Engineer: The target is a T9SS type A sorting domain-containing protein from Hymenobacter sp.

Target sequence: MNYYRLRLLDLDHTSTYGPVATLAVACGAASAVRLLPNPATSTVQILGLRAGQTLTVYGSDGRLVYAGPATEAAHQLEISGWATGLYLLHIRQADGTLAGTHKLVKQ

Starting minibinder: GKDNEFILAAKSLKELILMLLSDDAKAEDVEIENDNVKFKSEKLRKKLLRSLGRRLGFDVSKGEIESIVVRDNRLSIMFSVDGKWWLMMLDEQ

Predicted complex (target, then binder):
């Protein structure tokens, strides 16, 4: 008999109870953040970040590949060592609330 | 948080998936080979997402599945809801 833990990646990091309701509120405005280029091969510029934000990036298999504070205005990710595939970028405010989500394609 | 986590039990990940699909799927409708999972229909993929969303209290009714991956006994669903991207995971303990 094997045991499996079900989780939604955002739920483990939010301090706000009711993640479905929190998601609906957060989806009220479009993110100004842009990823260039996307798809990318070696580097990605992330534009529109604000001071105090943090970035986390996960592979489509759920493996964390990057975490760090945002560099305001333009943040450069070096992704040449990342496996080809799909990645999920989460941007969080300093208080831990989700500020944006983005799909990144590594070629 | 433990309050946002659910523990599910099954003899294998494939059997867990079949359980979550309930009476809508037969064993041949889901194939797991190495790091790949295949479903007979998109209906089954969406049913899986809905079943997991219900357990987490997460509304996935407008969800669009980008990928479902099985690696190292972890099932991961990458999907979007109203333009926002999410990752839902079943991890072997």
């Amino acid at each position: 008999m094997n045991y499996y833990r079900l989780r939604l990646l955002d739920l483990d990091h939010t301090s706000t109870y009711g993640p479905v309701a929190t998601l609906a509120v957060a989806c009220g405005a479009a993110s100004a953040v842009r990823l260039l280029p996307n798809p990318a091969t070696s580097t990605v510029q992330i534009l529109g970040l604000r001071a105090g934000q943090t970035l986390t990036v996960y592979g489509s298999d759920g493996r964390l590949v990057y975490a760090g504070p945002a560099t305001e205005a333009a943040h450069q990710l070096e992704i040449s060592g990342w496996a080809t595939g799909l990645y999920l970028l989460h941007i969080r405010q300093a208080d831990g609330t989700l500020a944006g989500t983005h799909k990144l394609v590594k070629q | 948080g433990k309050d946002n986590e659910f523990i599910l039990a099954a003899k294998s990940l494939k059997e867990l998936i079949l359980m979550l699909l309930s009476d809508d799927a037969k064993a041949e409708d889901v194939e797991i080979e190495n790091d790949n999972v295949k479903f007979k229909s998109e209906k089954l993929r969406k049913k899986l997402l809905r079943s997991l969303g219900r357990r987490l209290g997460f509304d996935v009714s407008k969800g669009e599945i980008e990928s479902i991956v099985v690696r190292d006994n972890r099932l991961s669903i990458m999907f979007s809801v109203d333009g926002k991207w999410w990752l839902m995971m079943l991890d072997e303990q």

Analyst: All structures and shifts in binding here are computed predictions, unconfirmed by measurement.

Engineer: What does K84R do? Binder K84, on strand 6, only grazes target L23 and T101.

Analyst: The mutant ranks about level with the start, so lysine stays. Arginine forms a salt bridge with target D10, lies against D12 and H13, and hydrogen-bonds to H13, all without a net benefit.

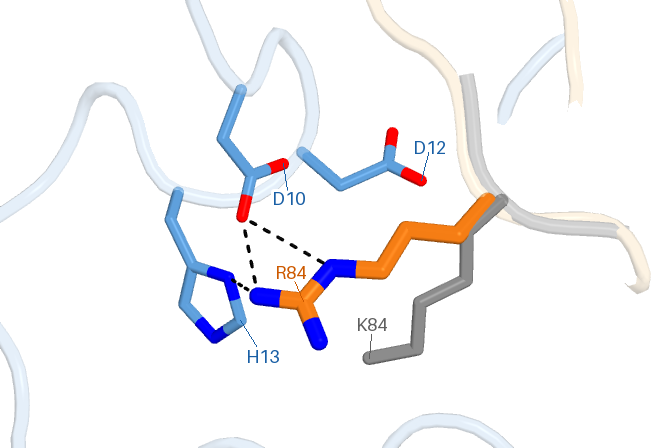
K84R near target D10, D12 and H13, with the old binder overlaid on the new pose, the old side chain gray, the new one orange and target residues blue. Here and below, any dashes link polar atoms that lie close in one sampled model; only those that persist from model to model count as bonds in the text.

Engineer: And D91Q? Binder D91, also on strand 6, pairs its backbone with target R5 and forms a salt bridge with R7.

Analyst: Computed binding holds steady, and the change is not kept. The backbone bond survives and the bridge goes. Binder E5 gains its own bridge to target R7, which may compensate.

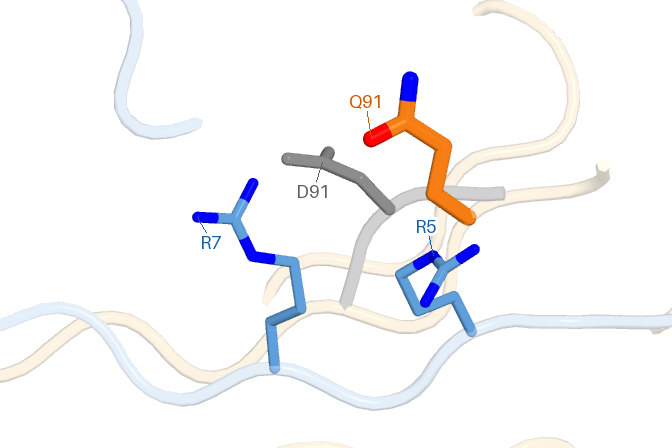
D91Q beside target R5 and R7.

Engineer: What about K84L, replacing that lysine at the edge of target L23 and T101?

Analyst: It ranks better and becomes the running best. Leucine only brushes target T22 and T101, while binder F6 gains contact with target Y17. Since arginine brings no gain, shedding the positive charge may be what helps.

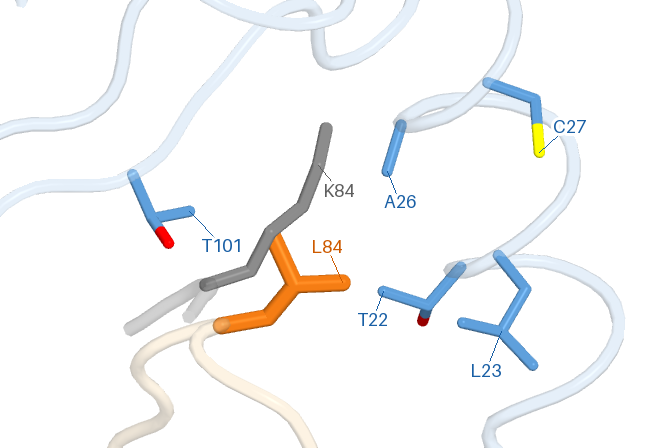
K84L among target T22, L23, A26 and T101.

Engineer: How does D91N fare, putting an amide in place of the acid that pairs with target R7?

Analyst: Computed binding goes down. Asparagine keeps the backbone bond to target R5 but loses the salt bridge. Its shape is close to aspartate's, which points to the missing charge.

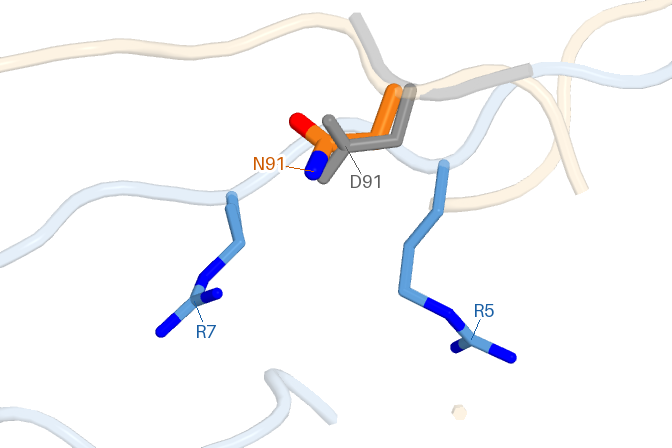
D91N with target R5 and R7.

Engineer: Binder L84 sits loosely by target T22 and T101. What happens with L84E?

Analyst: This scores above the running best and takes its place. Glutamate hydrogen-bonds to both the backbone and side chain of target T101, and binder W86 gains contact with target L23. A polar group probably suits this threonine better than a hydrocarbon does.

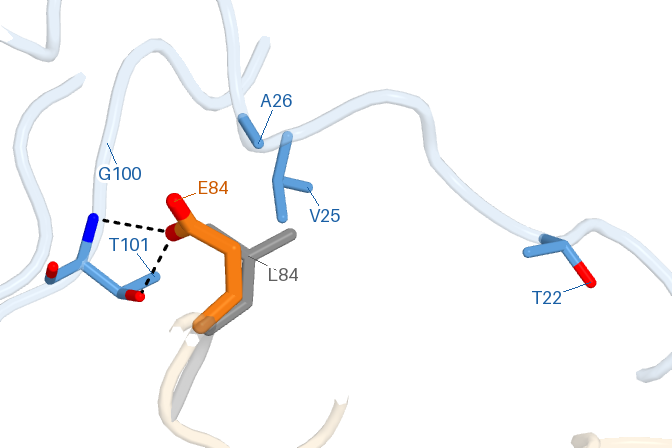
L84E near target T22, G100 and T101.

Engineer: And G1S, at the binder's N-terminus, where glycine has no lasting target contact?

Analyst: The ranking is essentially unchanged, so glycine stays. Serine finds no stable partner either.

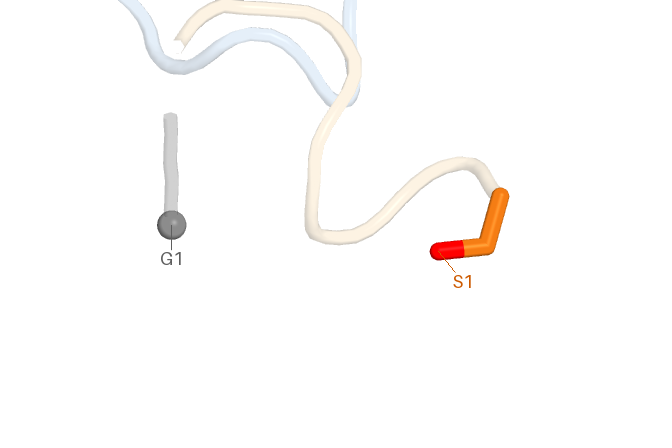
G1S with the old binder overlaid on the new pose and no target residue near enough to draw.

Engineer: Binder E66, on strand 4, rests against target L86 and K103 and forms a salt bridge with the lysine. What does E66I do?

Analyst: It ranks far worse. Isoleucine hardly reaches either residue, and losing both the charge pair and the packing probably explains the drop.

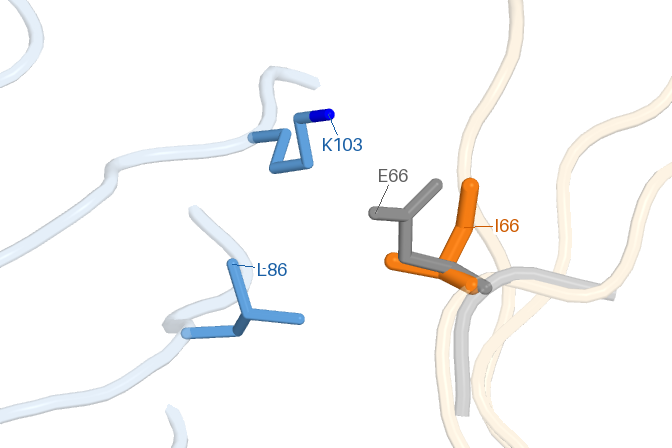
E66I beside target L86 and K103.

Engineer: What about L16M, where binder helix 1 leans on target Y4?

Analyst: It scores about the same, and leucine stays. Methionine also lies against that ring, so either hydrophobic side chain seems adequate.

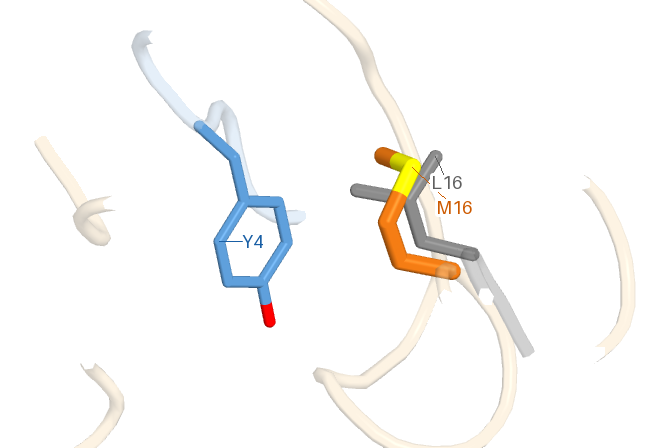
L16M next to target Y4.

Engineer: D91I puts a branched hydrocarbon in place of the acid facing target R7. How does it rank?

Analyst: Lower than the running best. Isoleucine keeps the backbone bond to target R5 and touches R7, but that packing apparently cannot replace the salt bridge.

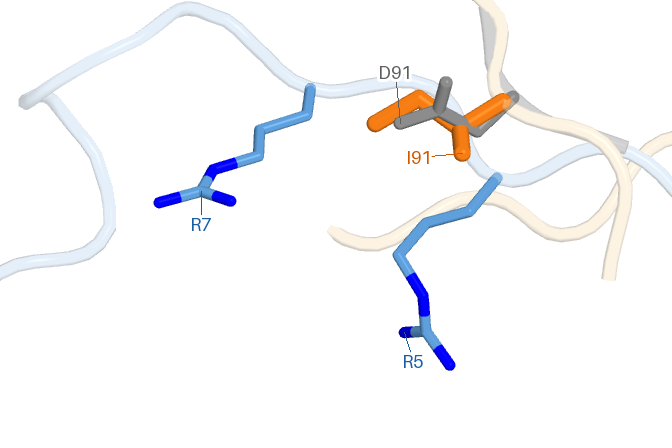
D91I alongside target R5 and R7.

Engineer: What does D91Q do now that the binder carries E84? The aspartate still bonds to target R5 and R7.

Analyst: Here it is computed to be unfavorable. Only the backbone bond to target R5 remains. This time binder E5 gains no bridge to target R7, which may explain the difference from the earlier neutral result.

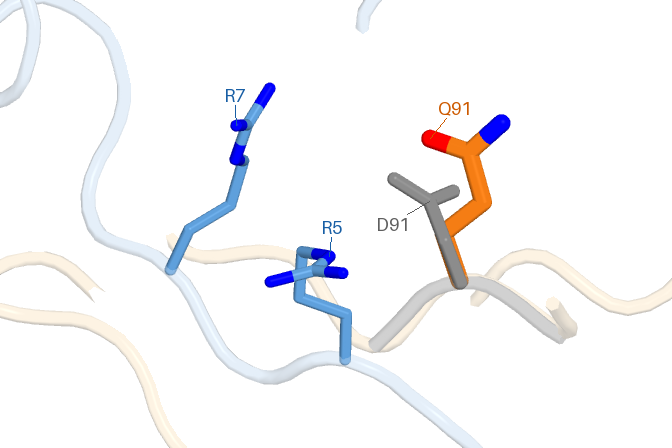
D91Q near target R5 and R7.

Engineer: Binder M78, on strand 5, nestles against target L88 and K103. What about M78Y?

Analyst: It ranks far lower. The prediction settles on no reliable arrangement of the complex, so the new contacts cannot be read. A rigid ring may not fit where flexible methionine does.

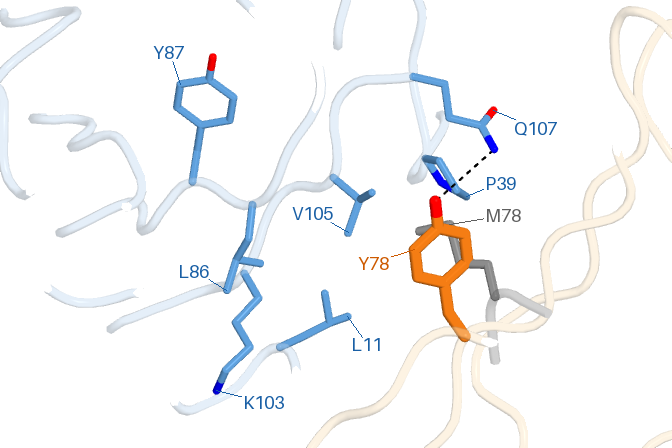
M78Y with target residues including L86, Y87 and K103.

Engineer: And A10L? Binder A10, on strand 1, pairs its backbone with target N2.

Analyst: The mutant scores below the running best. Leucine merely skims target M1 and N2, the backbone bond disappears, and binder I7 loses contact with target R5. The extra bulk probably disturbs the strand pairing.

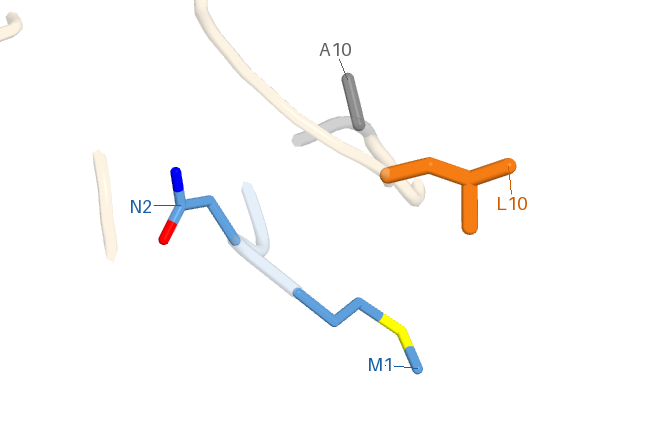
A10L beside target M1 and N2.

Engineer: E66K reverses the charge of the binder residue lying against target L86 and K103. What follows?

Analyst: Computed binding goes down sharply. Lysine still touches both but sets a positive charge beside target K103. Together with E66I, this suggests that the salt bridge matters more than packing here.

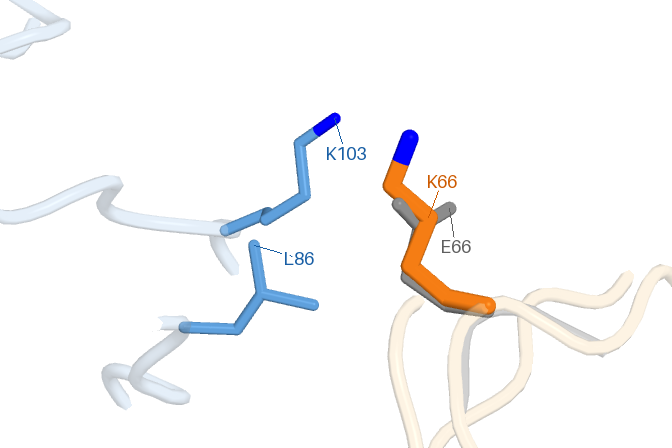
E66K with target L86 and K103.

Engineer: Binder L56, in helix 2, covers target L6, R7 and L8. How does L56F do?

Analyst: It ranks worse. Phenylalanine touches the same residues, and binder N4 even gains a hydrogen bond to the backbone of target L11. The contacts do not explain the loss.

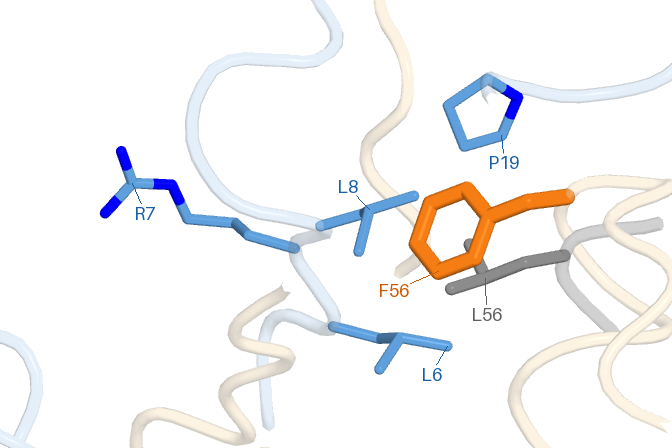
L56F among target L6, R7, L8 and P19.

Engineer: What about L8M, where binder strand 1 pairs with the backbone of target Y4?

Analyst: Computed binding hardly moves, so leucine stays. Methionine preserves the backbone bond and adds contact with target L6, to no evident advantage.

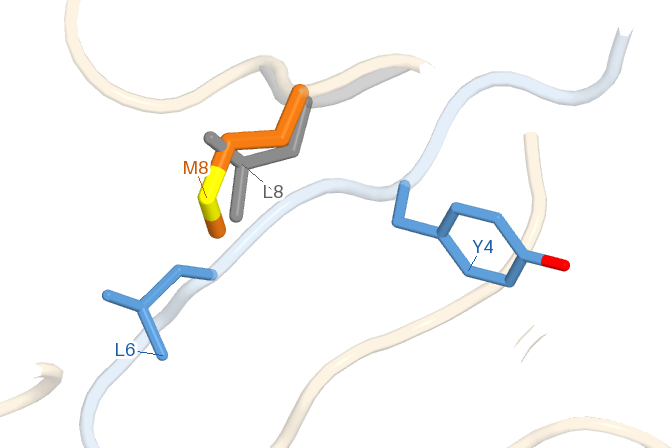
L8M near target Y4 and L6.

Engineer: Binder E84 hydrogen-bonds to the backbone and side chain of target T101. What does E84Q do?

Analyst: It ranks about level, and glutamate is retained. Glutamine keeps the bond to the threonine side chain, suggesting that hydrogen bonding counts for more here than negative charge.

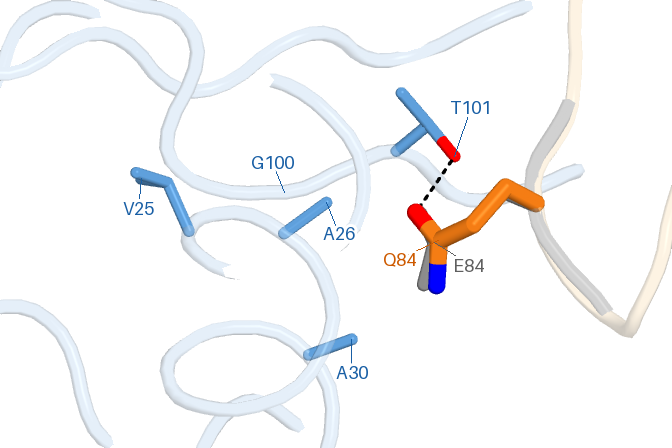
E84Q near target A26, G100 and T101.

Engineer: Binder W85, on strand 6, touches target L88, T101, H102 and K103, with a backbone hydrogen bond to T101. And W85Y?

Analyst: It ranks higher and becomes the running best. Tyrosine keeps all of that except target L88. Binder M78 trades target K103 for S60, L86 and Y87, though it does so in both E66 mutants too, so that alone is no explanation. The smaller ring may simply fit better.

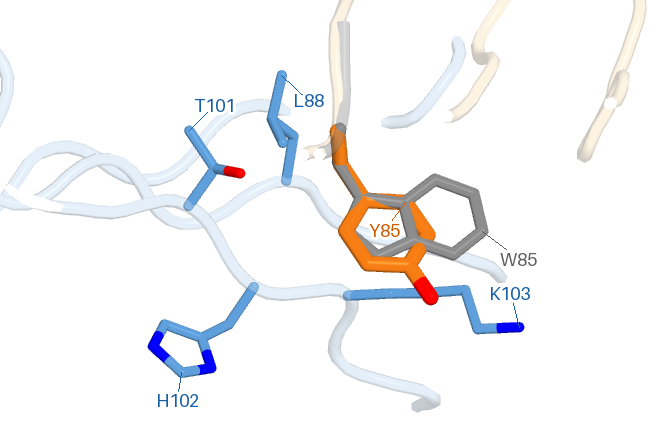
W85Y among target L88, T101, H102 and K103.

Engineer: What about Y85H, changing the ring that now lies along target T101, H102 and K103?

Analyst: That is computed to be unfavorable. Histidine keeps the same partners, while binder M78 loses target S60 and regains K103. Histidine may be too small or too polar to pack as well.

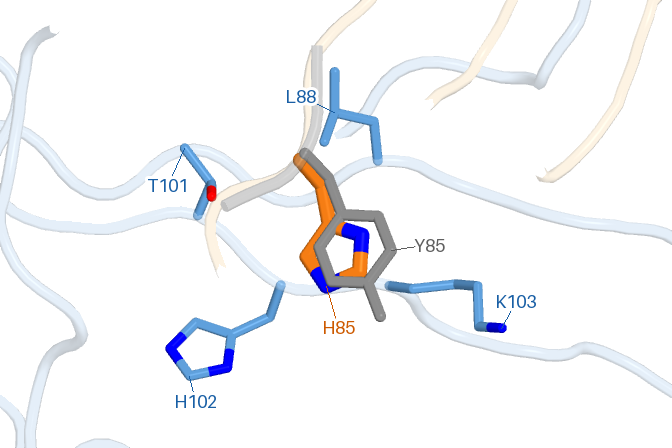
Y85H with target L88, T101, H102 and K103.

Engineer: Binder S67, on strand 4, makes only glancing contact with target S60 and L86. How does S67L fare?

Analyst: It scores far below the running best. Leucine presses against target S60 and L88, the binder shifts, and binder E66 loses its salt bridge to target K103. There is probably too little room for leucine in the original arrangement.

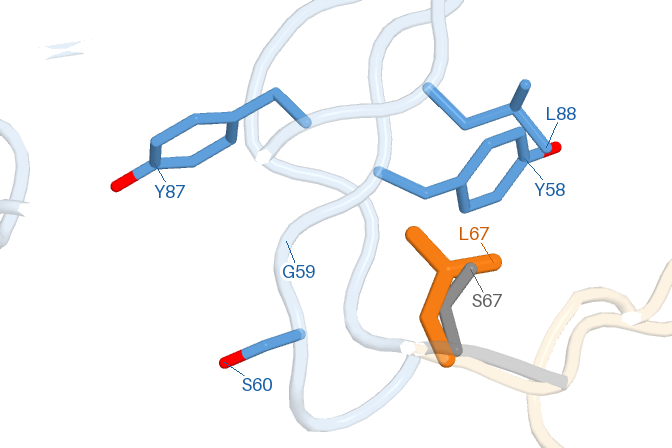
S67L near target S60, Y87 and L88, with the old binder overlaid on the new pose.

Engineer: Which design is best overall?

Analyst: K84E+W85Y, which ranks far better than the start and has a confidently predicted interface.

Its sequence: GKDNEFILAAKSLKELILMLLSDDAKAEDVEIENDNVKFKSEKLRKKLLRSLGRRLGFDVSKGEIESIVVRDNRLSIMFSVDGEYWLMMLDEQ

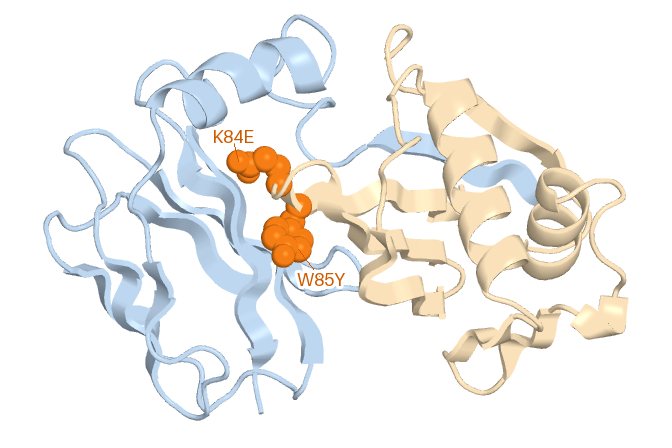
The whole final complex, with the target pale blue, the binder pale orange and the K84E+W85Y side chains as orange spheres.

Engineer: What does this target want from a binder?

Analyst: The predictions favor binder strands 1 and 6 pairing with the target backbone from N2 to L9, with hydrophobic side chains covering target Y4, L6 and L8. They favor acids at binder positions 66 and 91, facing target K103 and R7 respectively. Binder position 84 does best with glutamate or glutamine, able to hydrogen-bond to target T101, and binder position 85 with tyrosine rather than tryptophan or histidine.

They also favor keeping binder M78 flexible against target L88 and keeping binder A10 and S67 small. The changes to avoid in the binder are leucine at 10 or 67, tyrosine at 78, phenylalanine at 56, and losing the negative charge at 91 or, above all, at 66.